# Mutating a helical minibinder against a Salmonella cytoplasmic protein

The target, a Salmonella cytoplasmic protein or possibly one domain of it: MEEVNSEFTIVVESDLDKYELIDFLSQGIPDIIKVNSLYLRYENTMITIERNYDWNPKLINVNDGWLYYKYELTVFSMENTSYEYQYELANKIMNALREAGYLAESIW

The starting binder, 72 residues long: MELTKREKLEERKNKYMSPEKRELMKEFKKILMKIGDKITPEQNAKLMVIVEKYDDNDITPAEFKARIAEVL

The site spans several strands and their neighbouring loops. Binder helix 1 lies against target Trp66, Ile107 and the acidic Asp54 and Glu72. Helix 2 crosses target Tyr39, Met46 and Phe76, while helix 3 reaches target Leu38 and Tyr53. Every structure and every effect on binding here is computed by a predictive model, not measured.

## Design 1: R6K + L9F

R6K + L9F ranks level with the start, which remains the running best. In helix 1, Lys6 still rests on target Trp108, and the larger Phe9 adds target Val11 and Glu72 to leucine's contacts, without evident benefit.

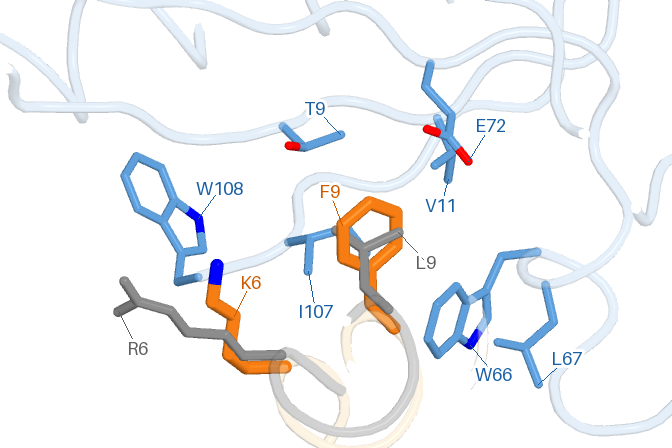
R6K + L9F near target Thr9, Trp66 and Trp108, with old side chains gray, new ones orange and target residues blue. Each close-up shows one of several predicted models, with close polar atoms joined by dashes; some don't hold up in repeat predictions, and the text doesn't count them.

## Design 2: L9T

L9T ranks lower. Leucine packs against target Thr9, Trp66 and Ile107, whereas the short, branched threonine only grazes that surface, so lost packing may contribute.

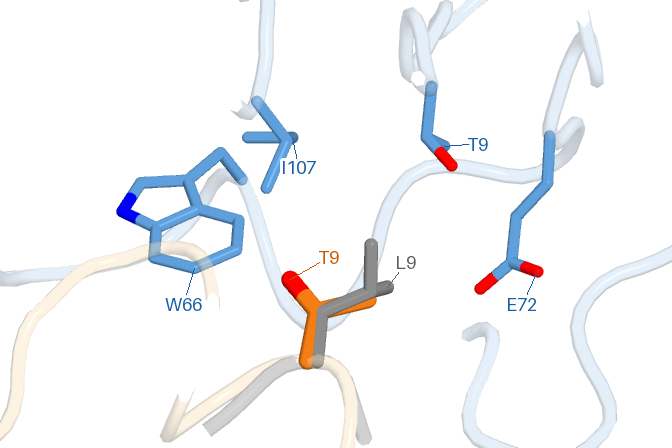
L9T beside target Thr9, Trp66 and Ile107.

## Design 3: R6L + L9I

With R6L + L9I, the ranking hardly moves. Ile9 keeps leucine's partners, and Leu6 lies against target Ile107 and Trp108, suggesting that position 6 can do without its charge.

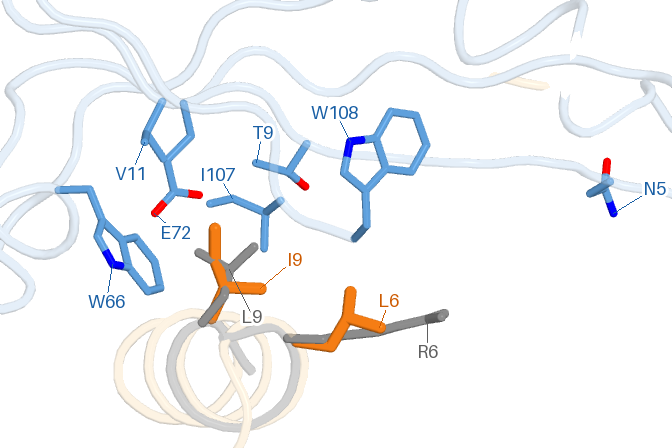
R6L + L9I with target Trp66, Ile107 and Trp108.

## Design 4: N44E

N44E ranks higher and becomes the running best. The helix 3 asparagine leans on target Asn36 and Leu38; glutamate keeps the former and hydrogen-bonds to both the backbone and side chain of target Ser37. Its longer reach and carboxylate probably suit this loop's hydrogen-bond donors. Binder Leu47 also settles against target Leu38.

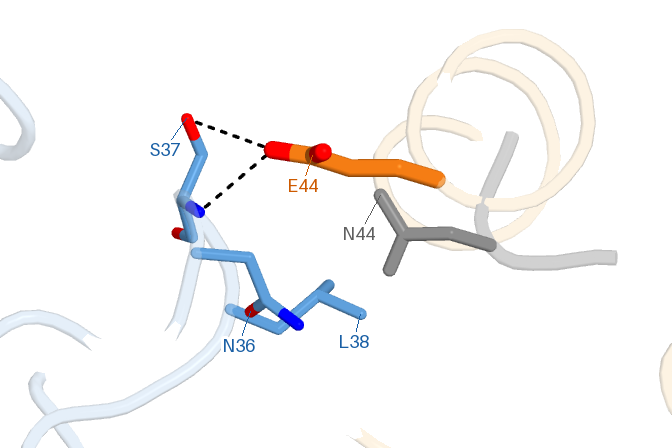
N44E facing target Asn36, Ser37 and Leu38.

## Design 5: K5P + D37P

K5P + D37P ranks higher, and both mutations are carried forward. In helix 1, Pro5 keeps target Trp66 but gives up target Ile107 and a salt bridge to target Glu105. In helix 2, Pro37 packs against target Val35, which aspartate only brushed. That nonpolar contact or proline's rigidity may help, but neither mutation is tested alone.

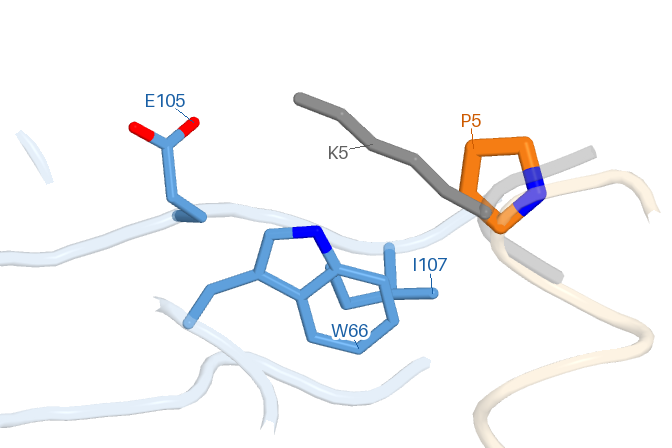
K5P near target Trp66, Glu105 and Ile107.

## Design 6: M33W

M33W ranks about the same and is not kept. The indole on helix 2 retains methionine's partners, including target Met46 and Met78, and adds target Tyr39. There seems to be room for it, though binder Lys30 loses contacts.

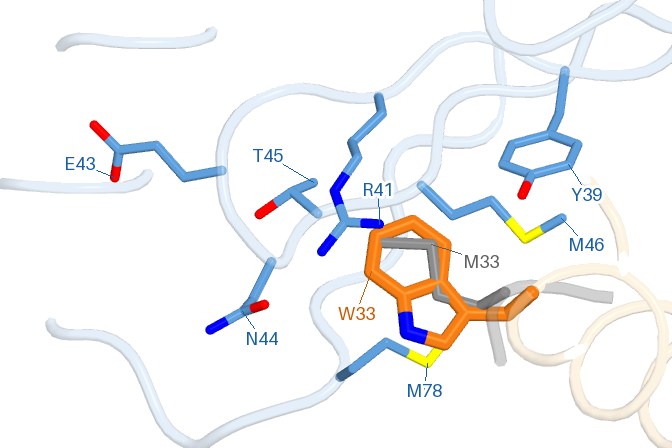
M33W among target Tyr39, Arg41, Met46 and Met78.

## Design 7: R12Y + Y16F

R12Y + Y16F ranks far lower. Binder Arg12 forms a salt bridge with target Glu72 and hydrogen-bonds to target Asn52 and the target Leu67 backbone; tyrosine does none of this. Phe16 lacks the hydroxyl that bonded to target Asp54. Both rings still pack, so the lost polar contacts of helix 1 are the likely cost.

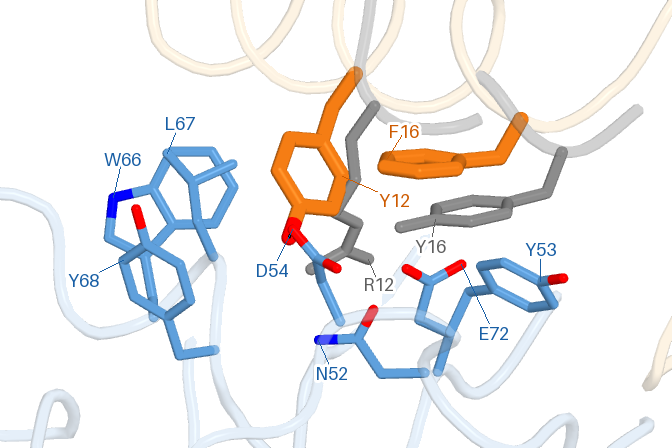
R12Y + Y16F with target Asn52, Asp54, Leu67 and Glu72.

## Design 8: K29W

On its own, K29W ranks much lower. The helix 2 lysine lays its hydrocarbon stem across target Met46 and Phe76, hydrogen-bonds to target Thr48 and pairs with target Glu50. Tryptophan preserves the packing but neither polar interaction, which suggests that the charged tip matters.

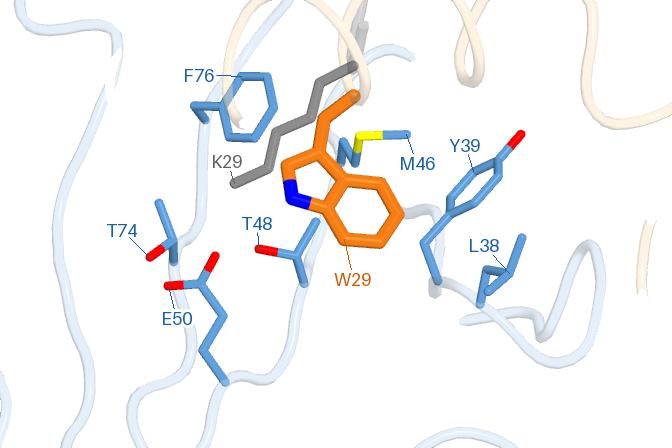
K29W over target Met46, Thr48, Glu50 and Phe76.

## Design 9: L32E + D55P

L32E + D55P falls far below the running best. In helix 2, Glu32 loses leucine's packing with target Leu38 and Met46 and its backbone hydrogen bond to target Tyr39. Pro55 loses a backbone bond to target Tyr53. A charge on a nonpolar patch, a proline straining helix 3, or both could be responsible.

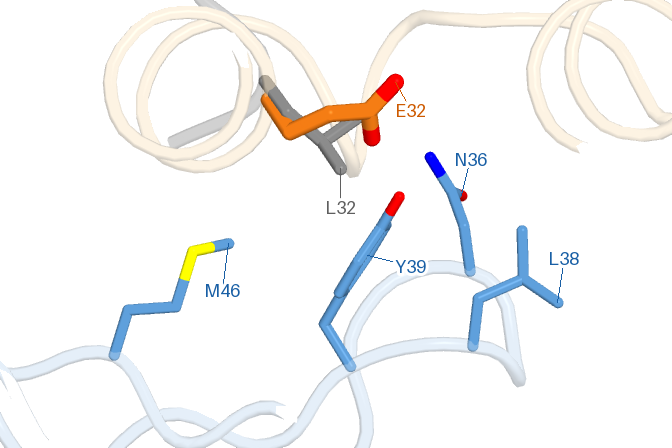
L32E beside target Leu38, Tyr39 and Met46.

## Design 10: L9S

L9S leaves the rank essentially unchanged and is not kept. Serine retains only target Trp66, so leucine's fuller packing appears dispensable here. The contacts do not explain why threonine fared worse, though it was tried in the starting background.

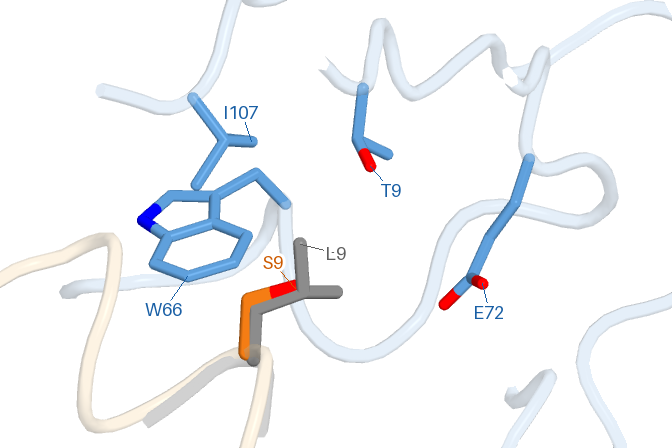
L9S near target Thr9, Trp66 and Ile107.

## Design 11: K29I + E44Q

K29I + E44Q ranks far lower. Ile29 keeps nonpolar contacts but cannot bond to target Thr48 or Glu50, and Gln44 loses the hydrogen bonds to target Ser37. Earlier single mutations suggest that both losses could count.

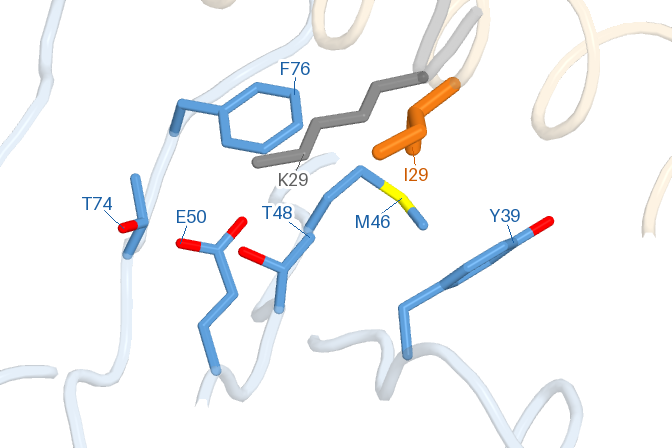
K29I with target Met46, Thr48, Glu50 and Phe76.

## Design 12: L9D + L47D

The pair L9D + L47D ranks much lower. Asp9 puts a negative charge near target Glu72, and binder Arg12 loses its bond to the target Leu67 backbone. In helix 3, Asp47 lets go of target Leu38. Repulsion and lost packing are both plausible causes.

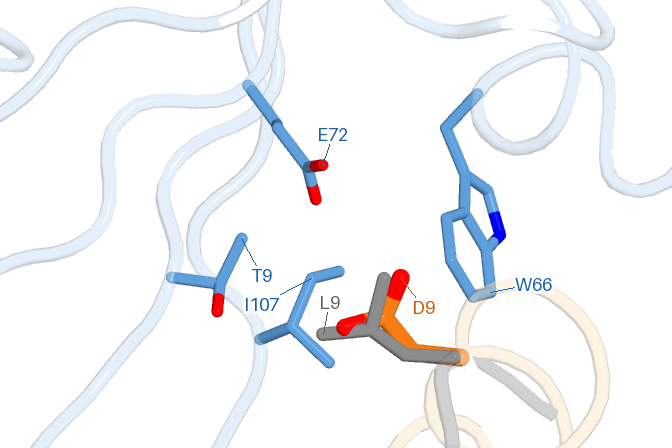
L9D near target Trp66, Glu72 and Ile107.

## Design 13: K26V + L47V

K26V + L47V ranks lower. The valines still touch target Phe76 and Leu38, respectively, so the contacts offer no explanation. Valine's poor fit to helices is one possibility.

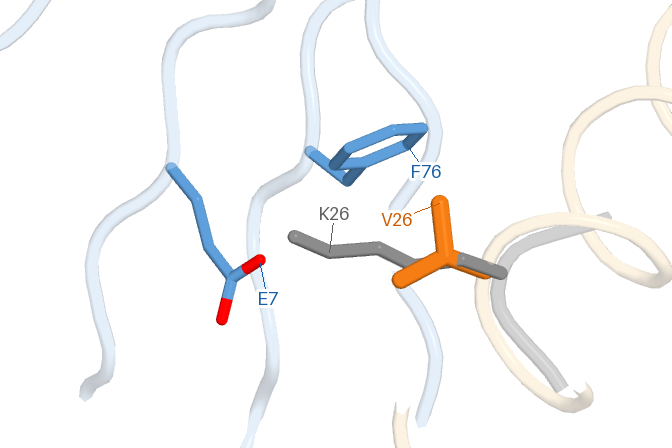
K26V beside target Glu7 and Phe76.

## Design 14: P5V + K8M + K30W + M48Y

Together, P5V + K8M + K30W + M48Y rank far lower. Met8 forfeits a salt bridge to target Asp64, and Trp30 trades target Glu3, Asn5 and Phe76 for target Met78. Val5 gains target Ile107, while Tyr48 loses target Ser37. Removing the lysines' polar contacts may hurt, but the effects cannot be separated.

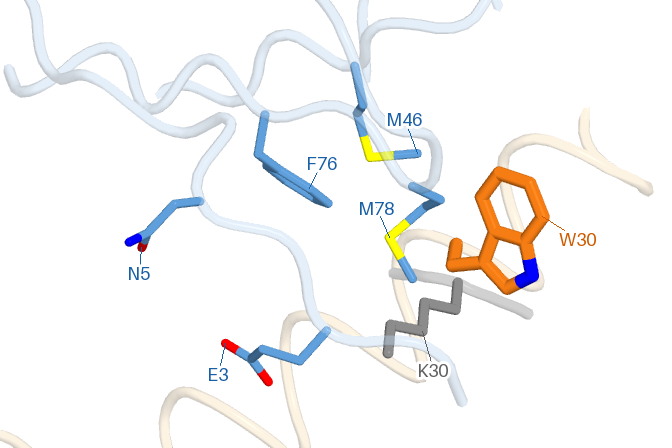
K30W among target Glu3, Asn5, Phe76 and Met78.

## Design 15: K30R + E42D + D55E + D56N

K30R + E42D + D55E + D56N ranks higher, and all four enter the running best. Arg30 drops lysine's bonds to target Glu3 and Asn5 but spans target Phe76 and Met78, while binder Lys26 gains a salt bridge to target Glu7. In helix 3, Asp42 makes no lasting contact, Asn56 keeps a hydrogen bond to target Tyr53, and Glu55 sits near the like-charged target Glu50. These mixed changes point to no single cause.

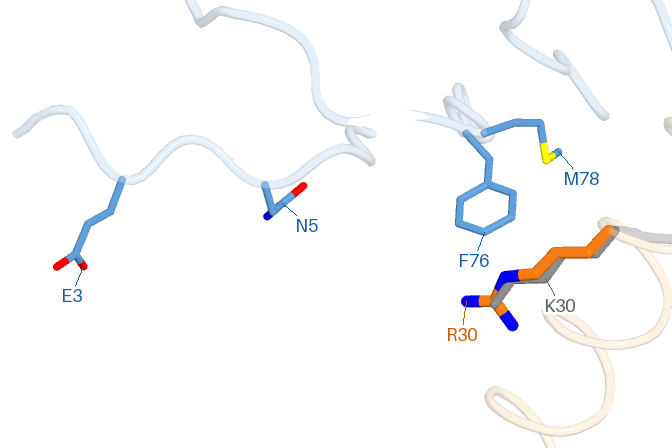
K30R with target Glu3, Asn5, Phe76 and Met78.

## Design 16: R12K + E55R

R12K + E55R roughly ties with the running best, which stands. Lys12 keeps the salt bridge to target Glu72 but not the bond to the target Leu67 backbone. Arg55 pairs with target Glu50 just as binder Lys29 loses that partner, so gains and losses may cancel.

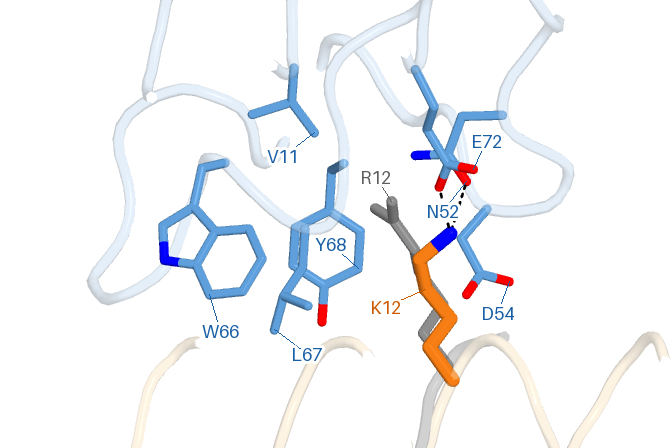
R12K near target Asn52, Asp54, Leu67 and Glu72.

## Design 17: L47F

L47F makes no real difference to the rank and is not kept. Phenylalanine rests on target Leu38 as leucine does, and its extra bulk finds no new partner.

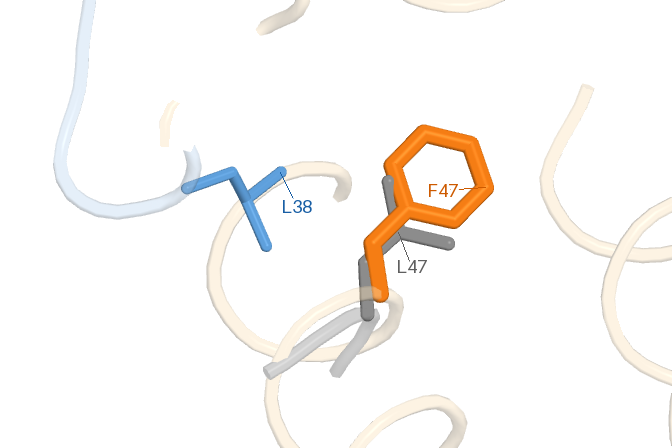
L47F against target Leu38.

## Design 18: R12H + R30Y + M33H + M48Y

R12H + R30Y + M33H + M48Y ranks much lower. The shorter, mostly neutral His12 makes hydrogen bonds but cedes the salt bridge with target Glu72 to binder Lys13. Tyr30 loses target Phe76, His33 loses target Arg41 and Asn44, and Tyr48 loses target Ser37. The cost may be spread across all three helices.

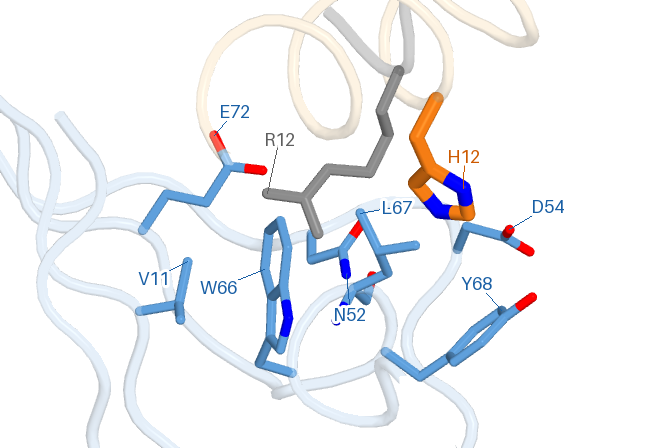
R12H among target Asp54, Leu67, Tyr68 and Glu72.

## Design 19: E2P + R12K + L32I + L47A

With E2P + R12K + L32I + L47A, the design ranks far lower. Pro2, in the opening loop, removes a like charge near target Asp64, and Lys12 makes the contacts tolerated in design 16. Suspicion therefore falls on the other two: Ile32 loses target Leu38, Met46 and the backbone bond to target Tyr39, while Ala47 no longer reaches target Leu38.

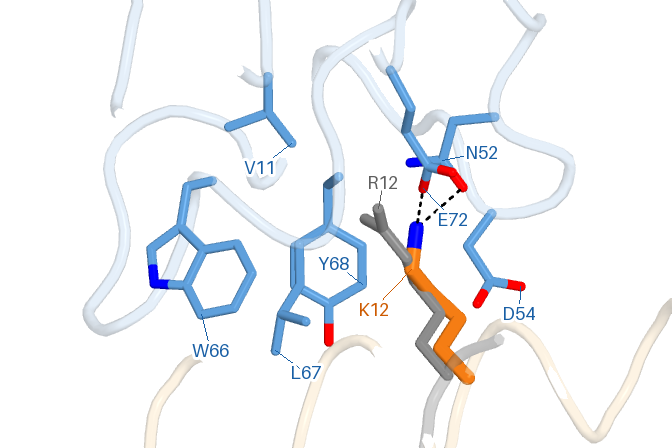
R12K beside target Asn52, Asp54 and Glu72.

## The best design: K5P + K30R + D37P + E42D + N44E + D55E + D56N

Design 15 is the overall best, ranking far higher than the start, with a confidently predicted interface.

Its sequence: MELTPREKLEERKNKYMSPEKRELMKEFKRILMKIGPKITPDQEAKLMVIVEKYENNDITPAEFKARIAEVL

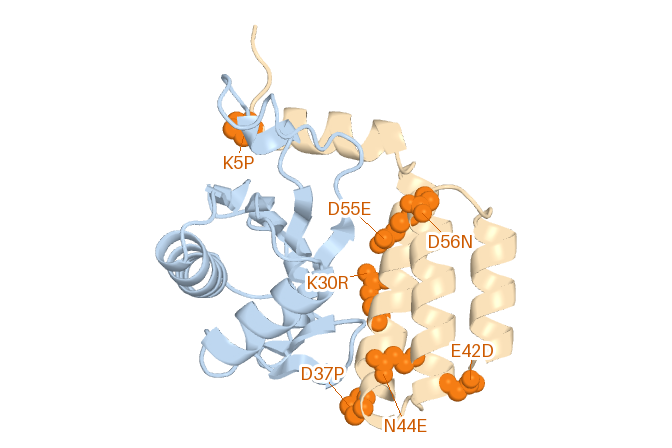
The whole final complex, with the target pale blue, the binder pale orange and side chains that differ from the start as orange spheres.

## What this target wants

The predictions favor polar anchors set around nonpolar packing. Binder position 29 is best served by lysine, reaching target Thr48 and Glu50, and position 44 by glutamate, bonding to target Ser37; single mutations support both. Combined mutations suggest arginine or lysine at 12 for target Glu72, tyrosine at 16 for target Asp54, and leucine at 32 for target Leu38 and Met46. Leucine and phenylalanine serve equally at 47. Prolines at 5 and 37 and arginine at 30 belong to favored combinations, though their individual worth is unknown.

Extra bulk at binder positions 9, 33 and 47 brings no predicted gain. Position 9 accepts several side chains, but designs with threonine or aspartate there rank lower. The predictions argue against replacing the polar anchors with aromatic or aliphatic groups, and against shortened, beta-branched or acidic side chains at 32 and 47, facing target Leu38.